Researcher: The target is hydrogenase maturation factor HypA from Lawsonia intracellularis: MHEMSLVTGILSIIQEEMSKNGVNKLQRVKVCYGELTNIVPDSLQFAFKIFTEGTSLEGAILEIEKIPLMLRCSNCLSLFTPEDKQKIFFITCPSCKKEVAYNVETGREFYIQHLEVE

The starting nanobody, numbered sequentially rather than by an antibody scheme, is: EVQLLESGGGEVQPGGSLRLSCAASGFTLSTYEMSWYRQAPGKQREWVSYIRRSGSTEYAESVKGRFTISRDNAKNTLYLQMSSLRAEDTAVYYCAKSLGIPIGYPSPEEADVWGQGTLVTVKP

A model of the two together, with the target as the first chain:
């Protein structure tokens, strides 16, 4: 399961940081994920619960924040969110109405924003 | 106000070494996750290494064992010591301030502030 592997990576980072800082208790971790990662937050929550049960991390809170996909038009530089069509095709900019190339401004992120430890 | 300035790039023979520097101003470098990225001609910008505020380090597989990231908190400066350089290491190298601790391979969107870059050329 994809999210099970992601949680293993998250817990590995958490345990290394706790060890380096000489702390033993995790209260809370906040994770930000971009819309293009295709992470399913409920699956991530479930995997986190499963991997922390029966360990010293049991009871820790996982907070998850989604970062929306934002594109920047190559023509008029406006930011916009694409409608649907996970296209490789050109997208029509909602501001300048041109079929243009774009840059991904946000949506590919995956990082720990905050660790609350004791 | 917040700025990153890379230096130390140049030409080097295969197997050679270079040390890149990144001077930070407008913020305290040691309170943030800091990264090096690189962009070869015609390629996407890719992650090279990061150092966490705790001092823990991570490396892309392609540079592991050859590159060392470090920082000097008193000088507010990030470093990348590169050794055993290969032709495929030719790229513009960028210093970046990260939004948080990357999970897996970081993407460029996880960077808040970028430097202008310094060119490293490994001669064939």
């Amino acid at each position: 399961m994809h999210e099970m592997s992601l949680v293993t990576g998250i817990l590995s980072i958490i345990q290394e940081e706790m060890s380096k800082n000489g702390v033993n208790k995790l209260q809370r971790v906040k994770v930000c994920y971009g819309e293009l990662t295709n992470i399913v937050p409920d699956s991530l929550q479930f995997a986190f619960k499963i991997f922390t049960e029966g360990t010293s991390l049991e009871g820790a809170i996982l907070e998850i924040e989604k970062i929306p996909l934002m594109l920047r038009c190559s023509n008029c530089l406006s930011l916009f969110t694409p409608e649907d069509k996970q296209k490789i095709f050109f997208i029509t900019c909602p501001s300048c109405k041109k079929e243009v190339a774009y840059n991904v401004e946000t949506g590919r992120e995956f990082y720990i924003q905050h660790l609350e430890v004791e | 106000e917040v700025q990153l300035l890379e230096s130390g790039g140049g030409e080097v023979q295969p197997g050679g070494s270079l040390r890149l520097s990144c001077a930070a101003s407008g913020f305290t470098l040691s309170t943030y996750e800091m990264s090096w990225y690189r962009q070869a001609p015609g390629k996407q910008r890719e992650w090279v290494s990061y150092i966490r505020r705790s001092g823990s380090t991570e490396y892309a597989e392609s540079v592991k064992g050859r590159f060392t990231i470090s920082r000097d908190n008193a000088k507010n400066t990030l470093y990348l010591q590169m050794s055993s350089l290969r032709a495929e290491d030719t790229a513009v190298y960028y210093c970046a301030k990260s939004l948080g601790i990357p999970i897996g391979y970081p993407s460029p969107e996880e960077a808040d502030v970028w430097g202008q870059g310094t060119l490293v050329t490994v001669k064939p």

Modeller: All structures and binding outcomes here are computed predictions, not experimental measurements.

Researcher: The first round changes binder Thr57 to Ile, in CDR2. What happens?

Modeller: Thr57 has no stable contact with the target. The mutant scores about level with the starting design, which remains the template for further mutations. Ile57 finds no lasting partner either, probably why it matters so little.

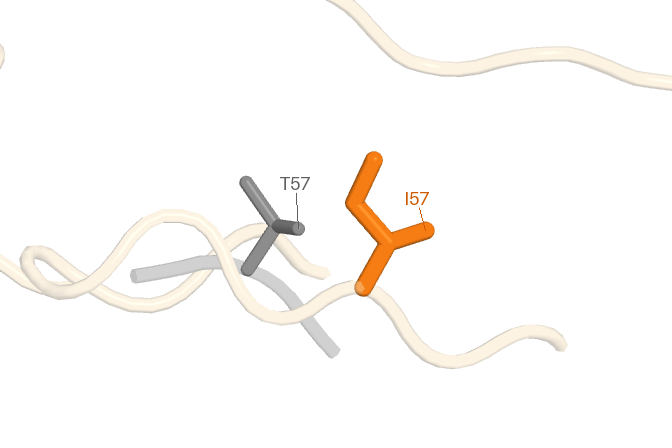
Binder Thr57 to Ile, with the old side chain gray and the new orange; target residues, blue in other close-ups, are too distant to appear. In every panel, a dashed line is a polar contact in that particular model; the text counts only contacts that most of the models share.

Researcher: What about binder Arg52 to Phe and Ser56 to Gln in CDR2, with Glu110 to Val in CDR3?

Modeller: Arg52 rests on target Ile13 and forms a salt bridge with Glu16, while Ser56 grazes that helix. Binder Glu110 lies against target Glu109 and Tyr111 and hydrogen-bonds to the backbone of target Phe110. The combination comes out far behind in the prediction. Gln56 reaches target Glu16, but the salt bridge and backbone bond disappear. Either loss could contribute.

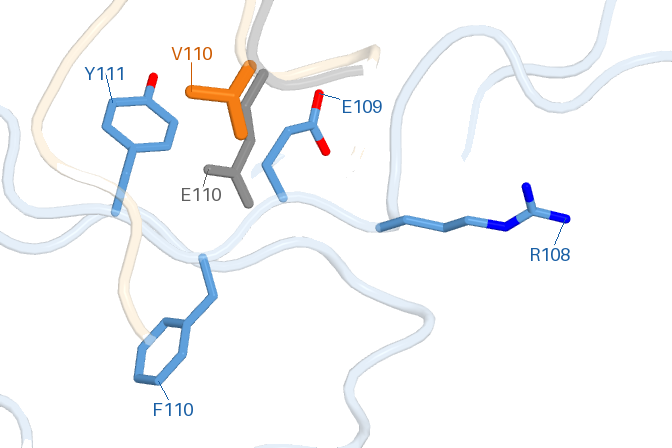
Binder Glu110 to Val, beside target Arg108, Glu109, Phe110 and Tyr111.

Researcher: And binder Ile103 to Tyr, in CDR3?

Modeller: Ile103 nestles among target Ile10, Ile13, Val31, Phe110, Tyr111 and Ile112, pairing backbones with Phe110. Tyrosine is predicted to impair binding severely. The backbone bond survives, but the ring lies toward target Leu6 and Gly9, giving up Val31, Tyr111 and Ile112. This hydrophobic pocket between helix and strands seems to suit a smaller, branched side chain.

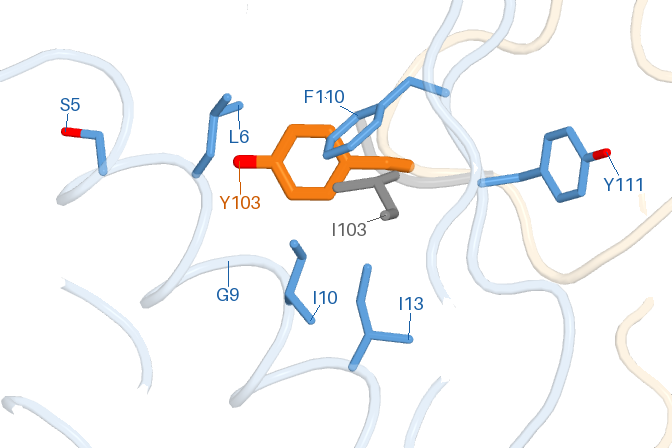
Binder Ile103 to Tyr, with target residues including Leu6, Gly9, Ile10, Ile13 and Phe110.

Researcher: How does binder Arg52 to His fare?

Modeller: This replaces the residue touching target Ile13 and pairing with Glu16. By the model, the design is about as likely to bind, so the template stays. His52 hydrogen-bonds to target Glu17, and binder Ser56 to target Lys20, plausibly offsetting the lost salt bridge.

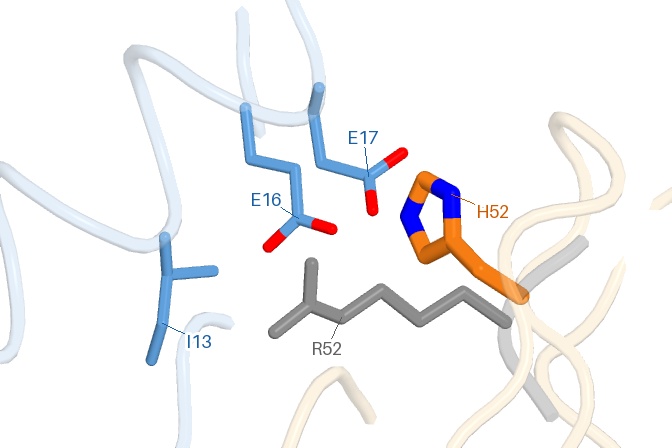
Binder Arg52 to His, near target Ile13, Glu16 and Glu17.

Researcher: And Arg52 to Ser at the same binder position?

Modeller: The same contacts with target Ile13 and Glu16 are at stake. Serine comes out ahead in the prediction and enters the template. It hydrogen-bonds to target Glu17. Histidine does that too without a gain, so serine's small size may be what suits this spot.

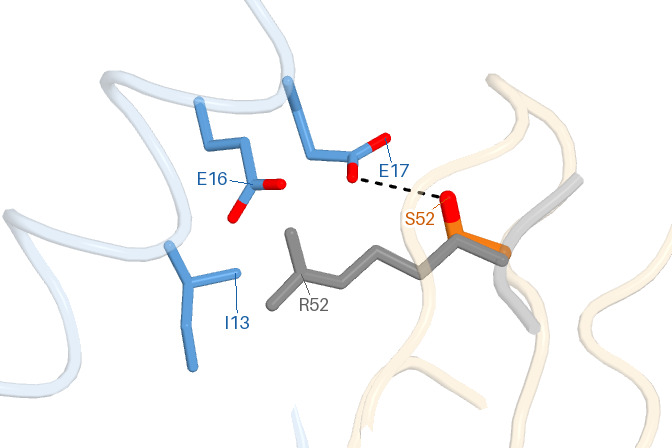
Binder Arg52 to Ser, near target Ile13, Glu16 and Glu17.

Researcher: What does binder Glu110 to Phe do?

Modeller: The glutamate touches target Glu109 and Tyr111 and bonds to the backbone of target Phe110. The mutant scores far below the template. Its ring contacts target Glu109 and Phe110 but cannot make that hydrogen bond, suggesting that this strand needs a polar partner.

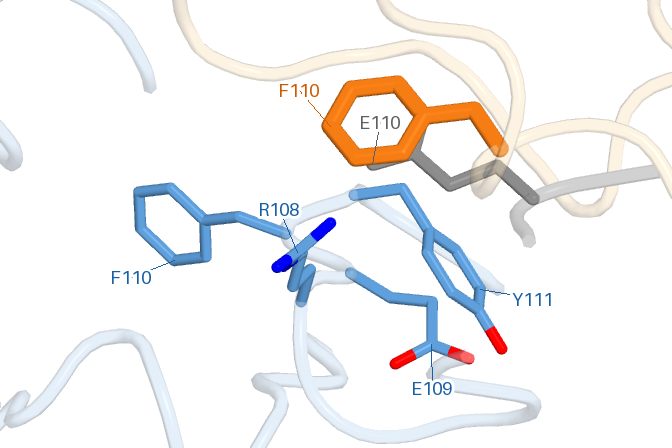
Binder Glu110 to Phe, beside target Arg108, Glu109, Phe110 and Tyr111.

Researcher: Next come binder Ser52 to Thr, Ser56 to Arg and Pro102 to Phe.

Modeller: Both serines hydrogen-bond to target Glu17, and Ser56 also leans on Glu16. Pro102, in CDR3, only brushes target Ile13, Phe110 and Tyr111. This design is far less likely to bind, by the model. It has no reliable placement on the target, so contacts cannot tell us which mutation is responsible.

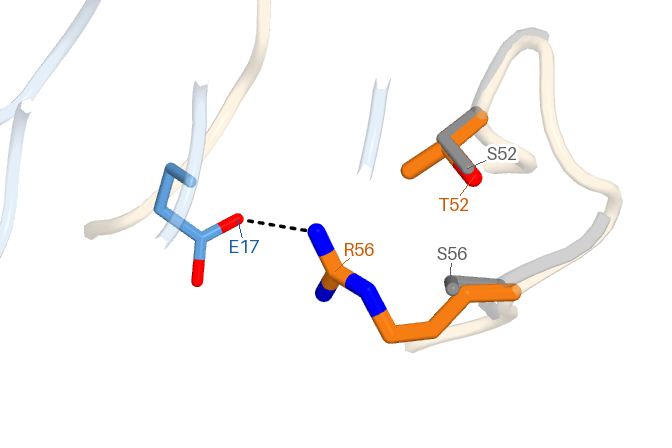
Binder Ser56 to Arg and Ser52 to Thr near target Glu17, with the old binder overlaid on the new pose.

Researcher: What about binder Ser54 to Ile, Ser56 to Tyr and Gly100 to Arg?

Modeller: These CDR2 serines both bond to target Glu17, while Gly100 in CDR3 skims target Tyr111 and Ile112. Together the mutations are predicted to impair binding greatly. The pose is uncertain, so replacing small residues with bulky ones is only a possible cause.

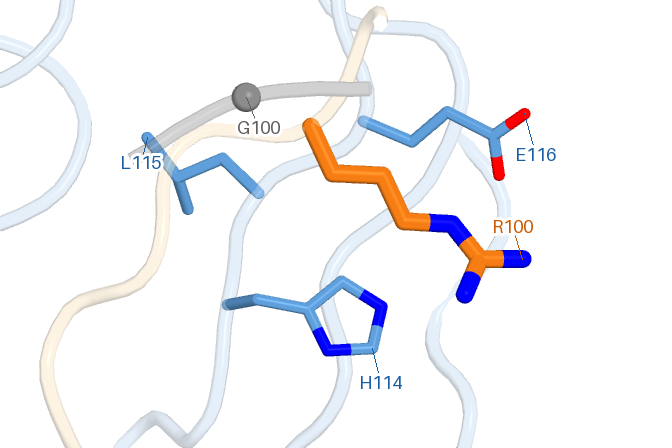
Binder Gly100 to Arg near target His114, Leu115 and Glu116, with the old binder overlaid on the new pose.

Researcher: And binder Ser54 to Arg, Leu99 to Gly and Glu110 to Ile?

Modeller: Ser54 bonds to target Glu17, Leu99 in CDR3 rests on target Tyr111, and Glu110 bonds to the target backbone. The design comes out well behind in the prediction, without a dependable pose. Isoleucine cannot supply glutamate's hydrogen bond, but its share of this large drop is unknown.

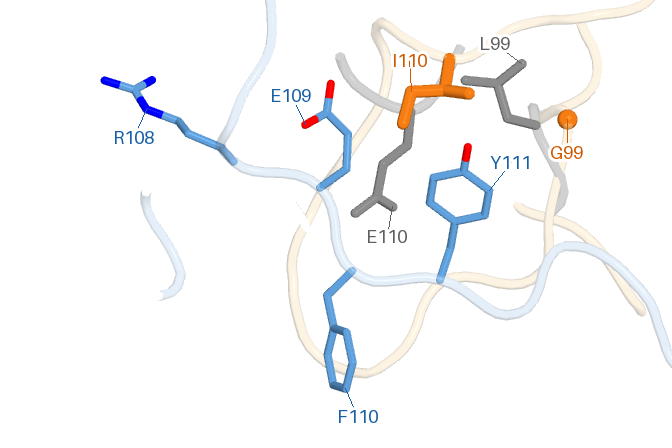
Binder Glu110 to Ile and Leu99 to Gly, with target Arg108, Glu109, Phe110 and Tyr111.

Researcher: What happens with binder Ser56 to Arg alone?

Modeller: Ser56 touches target Glu16 and hydrogen-bonds to Glu17. Arginine is predicted to improve binding and joins Ser52 in the template. It forms salt bridges with both glutamates, so complementary charge is the likely reason. The earlier setback involving Arg56 therefore probably depends on Thr52, Phe102 or the combination.

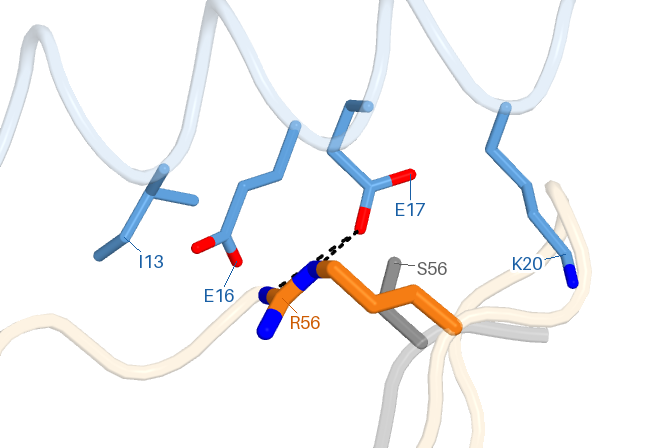
Binder Ser56 to Arg, beside target Ile13, Glu16, Glu17 and Lys20.

Researcher: The next round combines binder Ser52 to Lys, Gly55 to His and Glu109 to Ile.

Modeller: Ser52 bonds to target Glu17, and Gly55 in CDR2 just reaches target Lys20. Binder Glu109, in CDR3, forms a salt bridge with target Arg108 and touches target Glu109. The result scores far below the template. The binder shifts, and none of the new side chains holds a contact. Losing polar anchors on both loops may explain it.

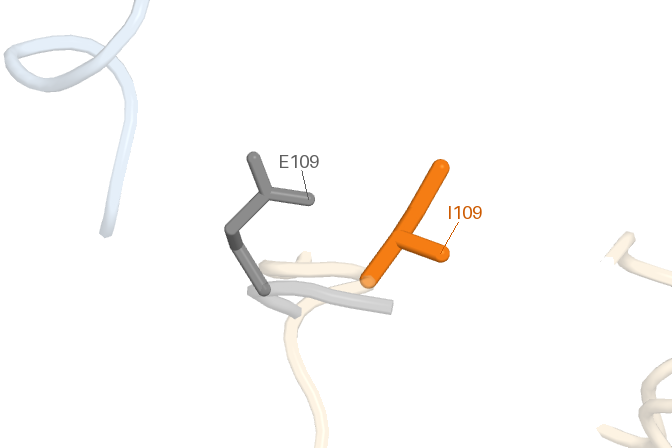
Binder Glu109 to Ile, with the old binder overlaid on the new pose and no target residue near enough to show.

Researcher: How about binder Ser52 to Thr, Ile103 to Phe and Glu109 to Gly?

Modeller: The old residues engage the target's Glu17, hydrophobic pocket and Arg108, respectively. By the model, this variant is much less likely to bind. Thr52 keeps the hydrogen bond, but Phe103 sits toward target Leu6 and Gly9, as tyrosine does, and Gly109 loses the salt bridge. Both CDR3 mutations are plausible causes, though this round cannot separate them.

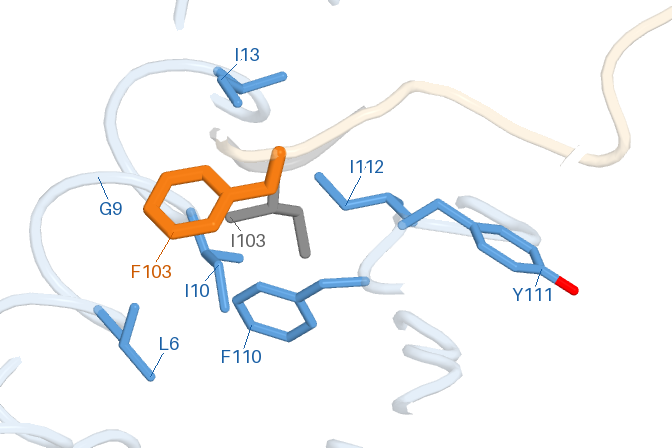
Binder Ile103 to Phe, among target Leu6, Gly9, Ile10, Ile13, Phe110, Tyr111 and Ile112.

Researcher: And binder Glu109 to Tyr by itself?

Modeller: The glutamate pairs with Arg108 in the target's loop and touches its neighbour, Glu109. The mutation is predicted to impair binding sharply. Tyrosine still lies against Arg108 and hydrogen-bonds to it, which suggests that the negative charge is what matters. Some packing elsewhere also disappears.

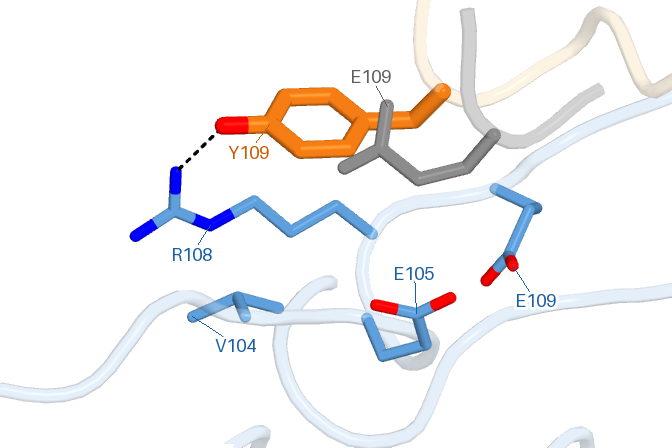
Binder Glu109 to Tyr, near target Val104, Glu105, Arg108 and Glu109.

Researcher: What does binder Leu99 to Arg change?

Modeller: Leu99 sits against target Tyr111. The mutant comes out roughly even in the prediction, and the template keeps leucine. Arg99 touches the same ring, so its long hydrocarbon stem can probably stand in for leucine.

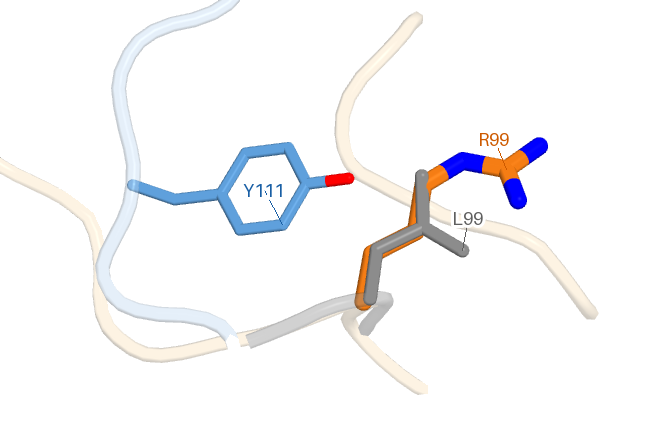
Binder Leu99 to Arg, beside target Tyr111.

Researcher: What about binder Arg56 to Ser, Thr57 to Ile and Ser107 to Ile?

Modeller: Arg56 pairs with target Glu16 and Glu17, while neither Thr57 nor CDR3's Ser107 has a stable contact in this template. The combination scores slightly above it and becomes the new template. Ser56 again touches target Glu16 and bonds to Glu17, Ile57 remains unengaged, and Ile107 settles against target Arg108. That packing may offset the lost salt bridges, but no variant isolates it.

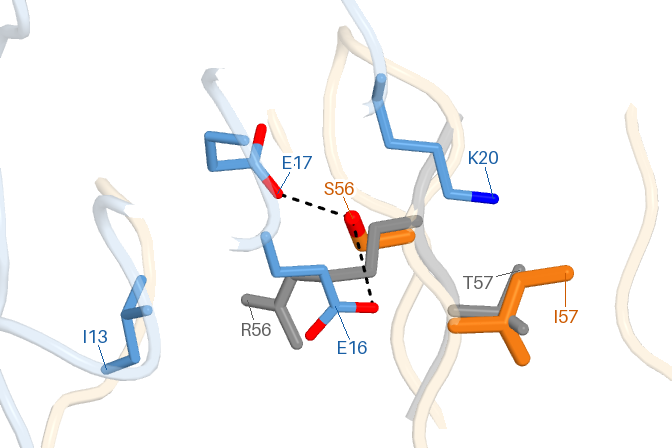
Binder Arg56 to Ser and Thr57 to Ile, with target Ile13, Glu16, Glu17 and Lys20.

Researcher: And binder Ser52 to Arg, Pro102 to Phe and Glu110 to Trp?

Modeller: Ser52 bonds to target Glu17, Pro102 makes only glancing contacts, and Glu110 bonds to the backbone of target Phe110. The design falls far behind in the prediction and is dropped. No trustworthy pose emerges to explain why, although the result matches the other rounds that replace binder Glu110.

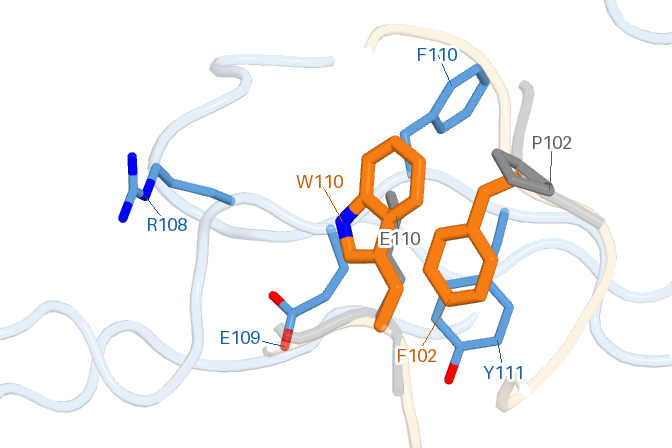
Binder Glu110 to Trp and Pro102 to Phe, with target Arg108, Glu109, Phe110 and Tyr111.

Researcher: Which design is best overall?

Modeller: The one carrying Arg52 to Ser, Thr57 to Ile and Ser107 to Ile. It scores far above the start, and its interface is predicted with confidence. Its sequence is: EVQLLESGGGEVQPGGSLRLSCAASGFTLSTYEMSWYRQAPGKQREWVSYISRSGSIEYAESVKGRFTISRDNAKNTLYLQMSSLRAEDTAVYYCAKSLGIPIGYPIPEEADVWGQGTLVTVKP

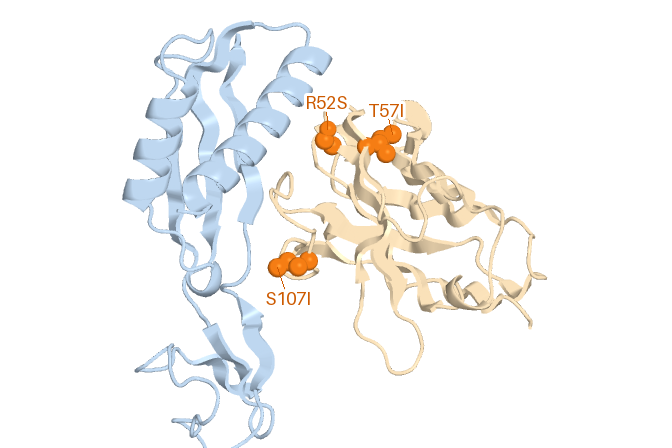
The final complex, with the target pale blue, the binder pale orange and side chains that differ from the start as orange spheres.

Researcher: So what does this target want from a binder?

Modeller: The predictions favor a CDR3 that pairs with the target's strand, backbone to backbone: binder Ile101 with target Ile112, and binder Ile103 with target Phe110. Position 103 suits a branched aliphatic side chain in the hydrophobic pocket. Glutamate is favored at binder 109, for the salt bridge to target Arg108, and at binder 110, for the bond to the target backbone. Binder 99 accepts leucine or arginine against target Tyr111, and isoleucine at 107 may add useful packing.

In CDR2, they favor hydrogen-bond donors around target Glu17: serine at 52, the retained serine at 54, and serine or arginine at 56, where arginine leads when compared alone.

They argue against aromatic rings at binder 103 and against trading either CDR3 glutamate for a hydrophobic or aromatic residue. Mutations at binder 54, 55, 100 and 102 appear only in combinations that score poorly, so their individual effects remain unknown.